An arginine juts from a helix of the RepL domain-containing plasmid replication protein of Clostridium perfringens, and three side chains of a designed nanobody gather around it. That protein is our target, and the nanobody is the binder. Every structure and binding effect here is computed rather than measured.

The target: MDKNIKLSREELHVINRNIKSVQMKFRAISVFEFIKCEIIKNNGILKMTIKDINDLYKDKYYKFSYSVMRRIIDELIKLNLIKVIICENKRAFCLGKYN

The starting nanobody: EVQLVESGGGLVQPGGSLRLSCAASGFTFSIYYMSWVRQAPGKGLEWIGRIYDDDYADYNPSLKSLVTISRDNSKNTLYLQMNSLRAEDTATYYCAREPLDVTTSSPGNLDAMDYWGQGTTVTVSS

The two are predicted to dock like this:
């Protein structure tokens, strides 16, 4: 069964309006779809570091450097597409305002 | 009470190595990004690097070949390894805590750091 997670119209609009670089725009869409899928699979709370996310992403999709992945994820946080929360004395991710 | 206490400073000869420690208490160390900063006599503050919660570190490019930052979350301790020390590395070395929402700020923003240690002095002299 195909488990593709698509961004909502609102989520796409936020990315398109606020990220000017075409390259960063496509990176943000791809990485956010991945993270959204992982959050949903983990009942709304993804207990992974950015290093863990990058390691998993590059095994499945594309090998970004750590600093590129961190920049992409920081943009998603800035746009409120995902949020950082504290869970069991560790940083974790959940979906942001547009869900 | 948040406390940061640096140790391991002292006199070292040029070309030598030194490891500094920063003991943290009064907060959940493992979730905070941490930085090392130094101040040479008569100079301003110079950011050395930041370590994230996942042990990745960003460095001041001018110092990257000389330093390594690490952390041991089980001991609430931050470390700075310095190699091939030169006279210009003589300074007081501080550890500093980054606020939790630092993910949107550039590394090396000294004004963003919310708690500082008292410093440990390293003197590089023959």
């Amino acid at each position: 069964m195909d488990k593709n997670i698509k961004l909502s119209r609102e989520e796409l609009h936020v990315i398109n309006r606020n990220i000017k670089s075409v390259q960063m725009k496509f990176r943000a869409i791809s990485v956010f779809e991945f993270i959204k899928c992982e959050i949903i699979k983990n009942n709304g709370i993804l207990k992974m570091t950015i290093k863990d996310i990058n390691d998993l992403y590059k095994d499945k999709y594309y090998k970004f450097s750590y600093s590129v992945m961190r920049r992409i994820i920081d943009e998603l946080i800035k746009l409120n597409l995902i949020k950082v929360i504290i869970c069991e004395n560790k940083r974790a991710f959940c979906l942001g305002k547009y869900n | 009470e948040v406390q940061l206490v640096e140790s391991g400073g002292g006199l070292v000869q040029p070309g030598g190595s030194l490891r500094l420690s920063c003991a943290a208490s009064g907060f959940t160390f493992s979730i905070y990004y941490m930085s090392w900063v130094r101040q040479a006599p008569g100079k301003g503050l110079e950011w050395i690097g930041r370590i994230y919660d996942d042990d990745y570190a960003d460095y001041n490019p001018s110092l990257k070949s000389l330093v390594t930052i690490s952390r041991d979350n089980s001991k609430n301790t931050l470390y700075l390894q310095m190699n091939s020390l030169r006279a210009e590395d003589t300074a007081t070395y501080y550890c500093a805590r980054e606020p939790l929402d630092v993910t949107t700020s550039s590394p090396g923003n000294l004004d963003a750091m919310d708690y500082w240690g008292q410093g440990t002095t390293v003197t590089v002299s023959s």

Numbering runs sequentially along each chain, not by an antibody scheme. The arginine is the target's R70, which meets the binder's Y33, Y52 and D54. CDR2 also lies against target Y66, while CDR1 runs along target N89, K90 and R91. Each variant makes two swaps in the template, the best binder so far.

If the binder undergoes T28->F/D54->E, its complex is predicted to form far less readily. In CDR1, T28 rests on target N89. In CDR2, D54 fits against target T49, K51 and Y66, hydrogen-bonds to Y66 and the K51 backbone, and forms a salt bridge with R70. Glutamate keeps the charge but may be too long for that niche. The variant has no reliable pose, so neither swap can be singled out.

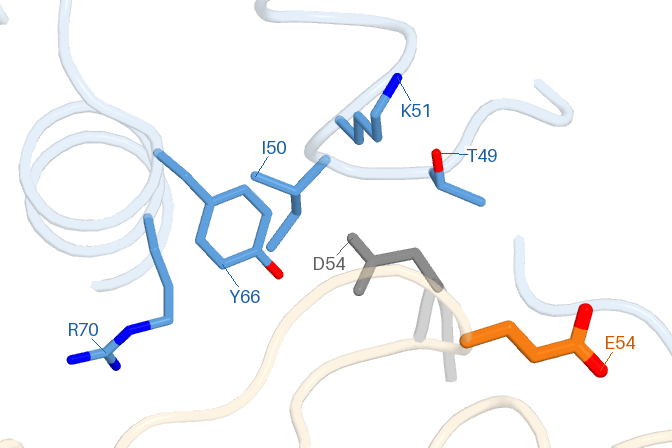
D54->E, with the old side chain in gray, the new one in orange, and target T49, I50, K51, Y66 and R70 in blue. Here and below, any dashes link polar atoms that lie close in one sampled model; the discussion ignores those that don't recur across predictions.

The computed change in binding for Y52->F/D54->K is a large decrease. Y52, which leans on target R70, loses only a hydroxyl, whereas lysine at 54 puts a positive charge where an acid paired with that arginine. Repulsion is a plausible cause, though the new contacts are uncertain.

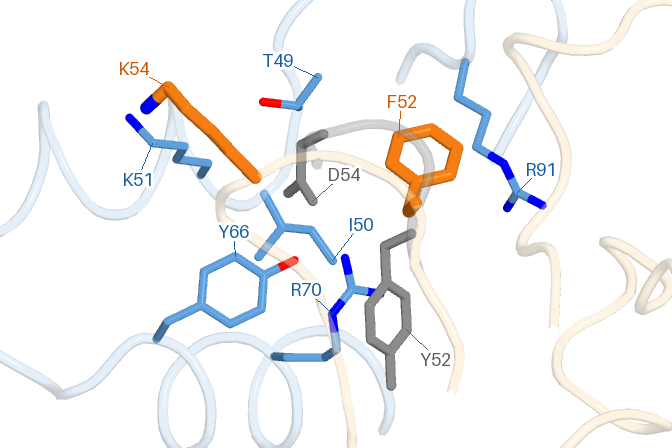
D54->K and Y52->F laid onto the template's pose, near target K51, Y66, R70 and R91.

Adding D53->G/L100->V should make predicted binding much weaker. D53 in CDR2 lies against target R91, which L100 in CDR3 only grazes. No dependable pose emerges, but glycine removes an acid from a basic neighborhood and may also loosen the loop.

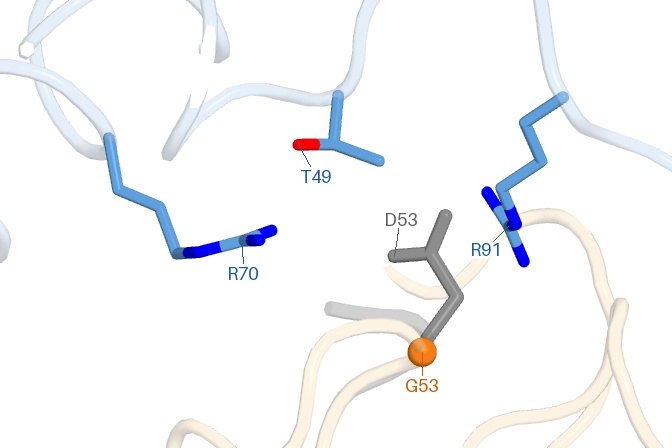
D53->G laid onto the template's pose, beside target T49, R70 and R91.

In this binder, Y52->E/Y56->W sharply reduces modelled binding. These CDR2 tyrosines rest on target R70 and Y66 respectively, and their replacements cannot be placed with confidence. An acid near arginine sounds attractive, but it gives up a flat ring for the arginine to lie on, and tryptophan may crowd its neighbors.

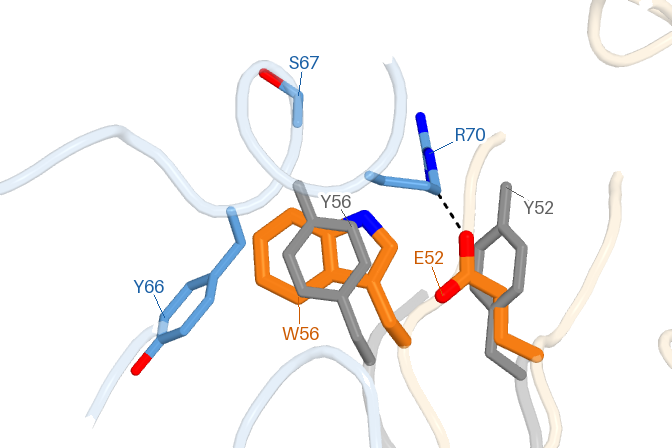
Y52->E and Y56->W with target Y66, S67 and R70.

With T28->Q/S30->Y, the complex is expected to form far less readily. Both small CDR1 residues meet target N89, with S30 hydrogen-bonding to its backbone. The new arrangement is unclear, but tyrosine carries its hydroxyl much farther out than serine and probably cannot make the same bond.

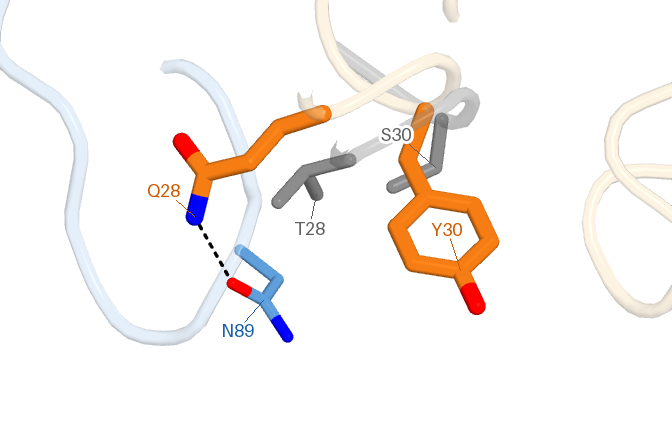
S30->Y and T28->Q beside target N89.

For D53->E/L100->W, the prediction is a decrease in binding. Both swaps enlarge side chains next to target R91, which D53 presses against and L100 brushes. Crowding is possible, but there is no trustworthy pose to show it.

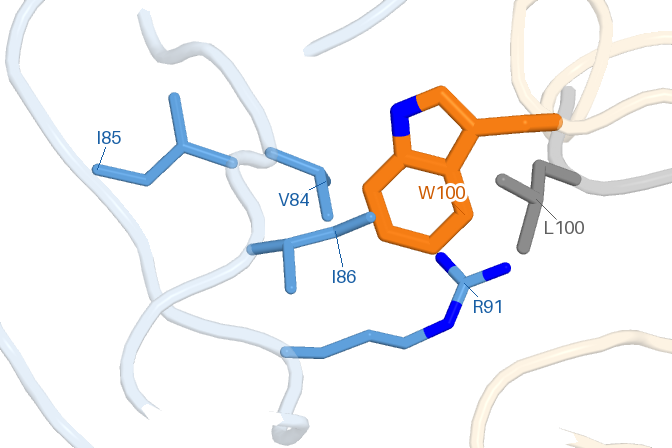
L100->W with target V84, I85, I86 and R91.

Introducing Y52->M/L100->I is expected to make binding much weaker. Methionine replaces the ring against target R70 with a flexible chain, and isoleucine adds a branch close to the CDR3 backbone, at the fringe of target R91. Either could disturb the fit, and the resulting contacts are unresolved.

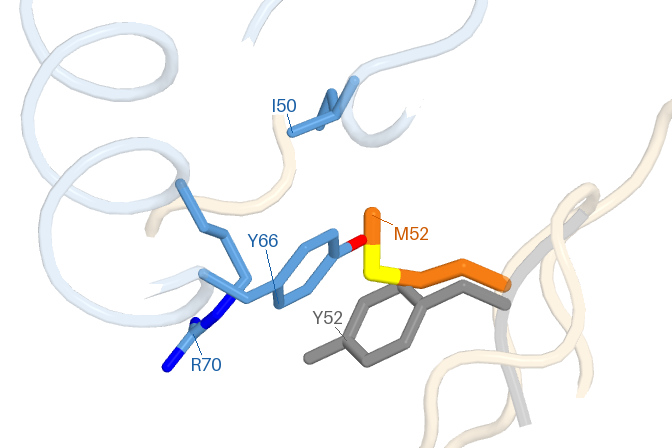
Y52->M among target I50, Y66 and R70.

The pair T28->D/Y56->F greatly reduces predicted binding. One swap puts a charge where threonine touched target N89, and the other strips the hydroxyl from the ring on target Y66. The variant finds no convincing pose, and the old contacts don't explain so large a loss. The starting nanobody remains the template.

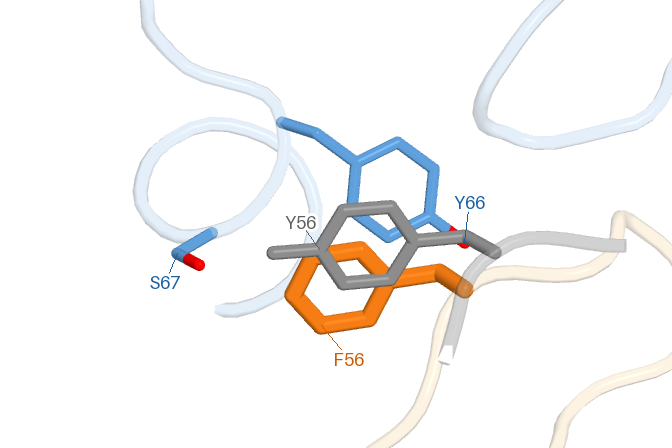
Y56->F next to target Y66 and S67.

If the binder takes on Y52->F/V102->W, the modelled complex forms more readily. V102 in CDR3 had no lasting contact, but tryptophan reaches V84, I86 and R91 on the target's strands. Its broad ring plausibly suits these two hydrophobic residues and the arginine's long side chain. Nearby, binder T103 now meets target K78, and binder T104 hydrogen-bonds to target D74. F52 keeps the contact with target R70 and adds Y66, so either swap may contribute. This variant becomes the template.

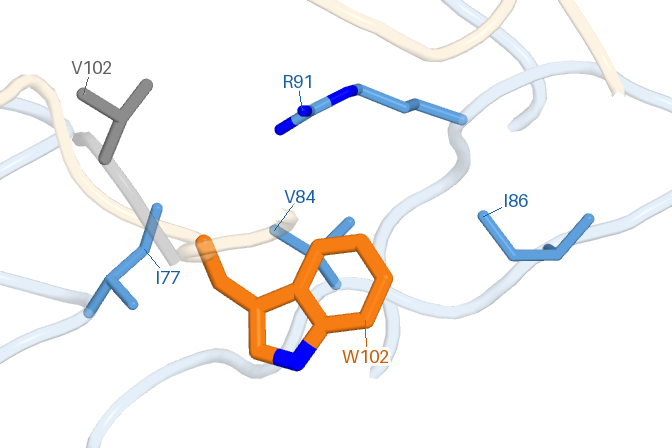
V102->W with target I77, V84, I86 and R91, the old binder laid onto the new pose.

The computed effect of Y33->H/T103->V is an increase in binding. Y33 in CDR1 hydrogen-bonded to target R70 and R91, whereas histidine hardly reaches them. In CDR3, valine sits against target D74, I77 and K78 just as threonine did. Trading a hydroxyl for a methyl may suit I77 and the hydrocarbon stretch of K78, though the contacts alone don't account for the gain. Both swaps are carried forward.

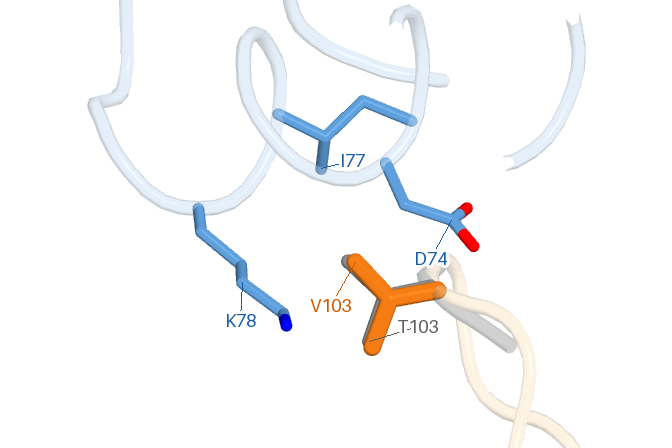
T103->V against target D74, I77 and K78.

Adding F52->Y/L100->V should leave predicted binding much weaker. The restored tyrosine still lies on target Y66 and R70, and valine skims R91 as leucine did. What disappears is the backbone hydrogen bond from binder D101 to target R91. A branched valine next door might shift the loop, but the returning hydroxyl at 52 could also matter.

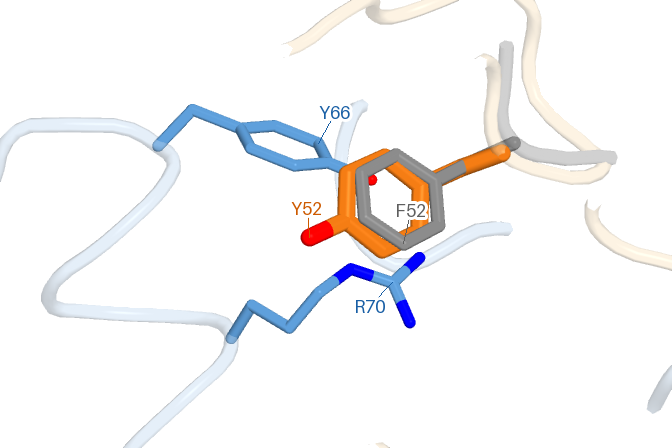
F52->Y with target Y66 and R70.

In this template, Y56->F/T104->P strongly reduces computed binding. F56 stays on target Y66. T104, however, hydrogen-bonded to target R70 and D74, reaching D74 through its backbone too, and proline scarcely meets either. Proline has neither a hydroxyl nor a backbone NH to donate, which makes it the likelier cause. Binder I31 also loses its packing against target R91, and D101 its backbone bond to that residue.

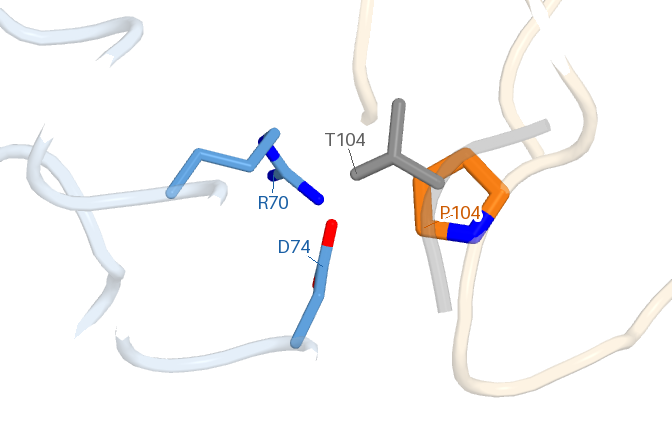
T104->P beside target R70 and D74.

After P99->K/D101->E, the complex is predicted to form more readily. Neither proline nor lysine at 99 holds a steady contact with the target, and E101 makes the same backbone hydrogen bond to target R91 as D101. The contacts don't explain the gain, which might come from the shape or flexibility of CDR3. Both swaps join the template.

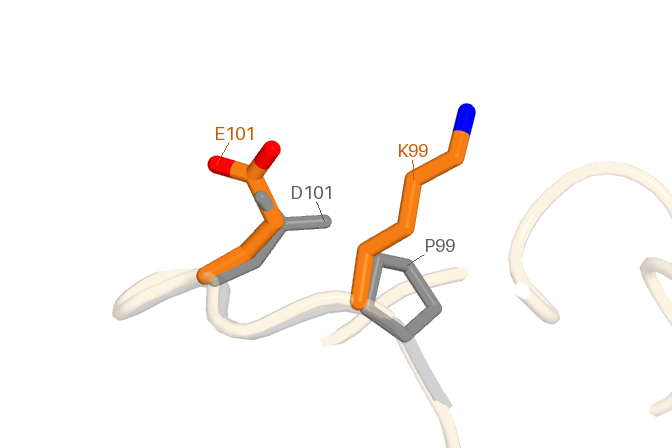
D101->E and P99->K, with no target residue close enough to be drawn.

For H33->D/V103->H, the modelled result is a steep drop in binding. H33 was only just in reach of target R70 and R91, while V103 nestled against the helix at D74, I77 and K78. A larger, polar histidine may fit that surface poorly, although the variant's pose is too uncertain to tell.

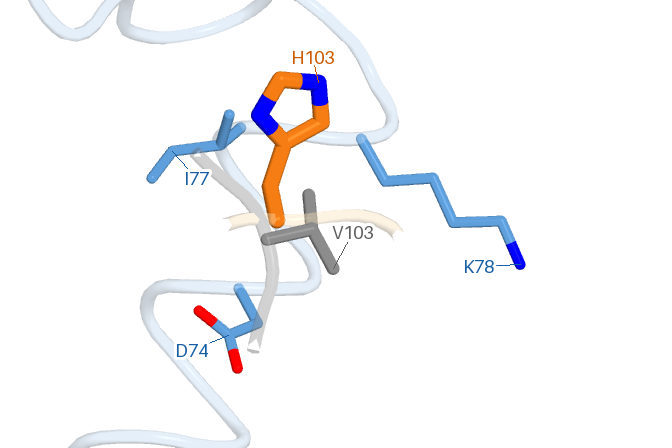
V103->H with target D74, I77 and K78.

Putting D53->L/D54->N into the binder is expected to weaken binding greatly. In this template both aspartates form salt bridges with target R70, and the swaps remove both charges. No reliable pose results. Asparagine nearly preserves aspartate's shape, so lost charge is a reasonable suspect, along with leucine's bulk beside target R91.

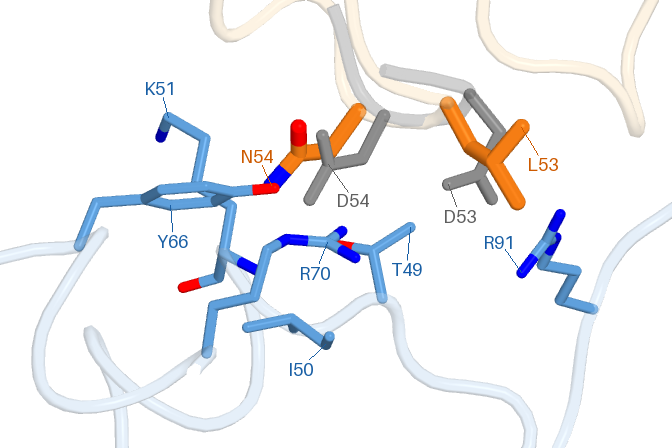
D54->N and D53->L laid onto the template's pose, near target K51, Y66, R70 and R91.

The combination T28->N/D54->S cuts predicted binding sharply. Asparagine alters the side chain facing target N89, and serine is too short and neutral to replace the salt bridge to R70. It may also miss the hydrogen bonds to target Y66 and K51, but its contacts cannot be established.

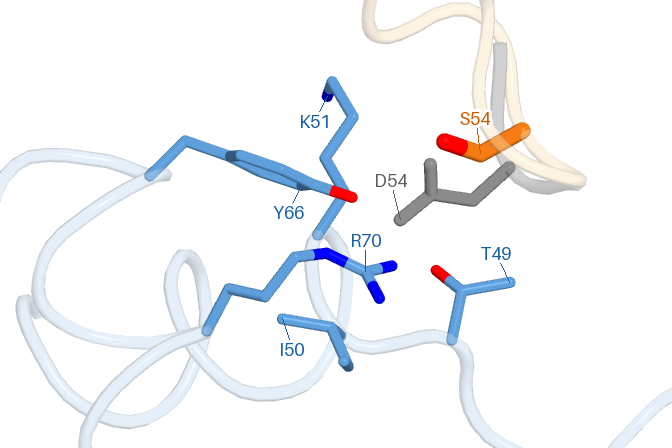
D54->S laid onto the template's pose, among target T49, K51, Y66 and R70.

If the binder undergoes H33->D/D54->T, the computed complex forms far less readily. Position 54 loses its acid, while position 33, at the edge of target R70 and R91, gains one. Net charge is about the same, yet no clear pose emerges, which suggests that where the charge sits matters. The template stays as it is.

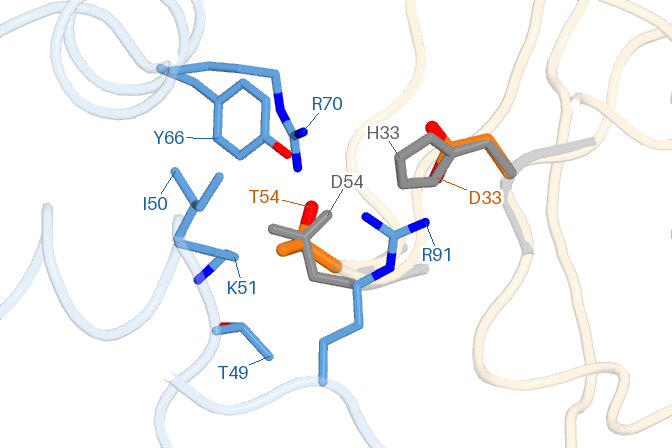
D54->T and H33->D laid onto the template's pose, with target K51, Y66, R70 and R91.

The best design overall carries Y33->H/Y52->F/P99->K/D101->E/V102->W/T103->V. It is predicted to bind far better than the starting nanobody, with a confidently modelled interface.

Its sequence: EVQLVESGGGLVQPGGSLRLSCAASGFTFSIYHMSWVRQAPGKGLEWIGRIFDDDYADYNPSLKSLVTISRDNSKNTLYLQMNSLRAEDTATYYCAREKLEWVTSSPGNLDAMDYWGQGTTVTVSS

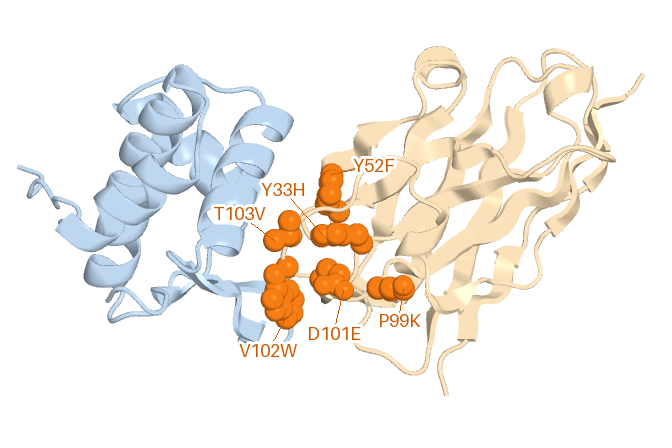
The whole final complex, with the target in pale blue, the binder in pale orange and the side chains that differ from the start as orange spheres.

So what does this target want? The predictions favor aspartates at binder positions 53 and 54, both paired with target R70, with D54 also hydrogen-bonding to target Y66 and the K51 backbone. Beside them they favor aromatic rings, F52 on target Y66 and R70, and Y56 on Y66. In CDR1, small polar T28 and S30 meet target N89, while hydrophobic I31 lies against I86, N89 and K90.

In CDR3, the favored design puts a large aromatic at 102 over target V84, I86 and R91, a compact hydrophobic residue at 103 against the helix around I77, and a threonine at 104 to hydrogen-bond with R70 and D74. It also keeps the backbone bond from 101 to target R91, while the original hydrogen bonds from position 33 appear dispensable.

Because the swaps come in pairs, these preferences are inferences. Still, every variant that replaces D53 or D54 is predicted to bind worse, even with glutamate. The predictions also argue against bulky residues at 28 and 30, non-aromatic residues at 52, histidine at 103 and proline at 104.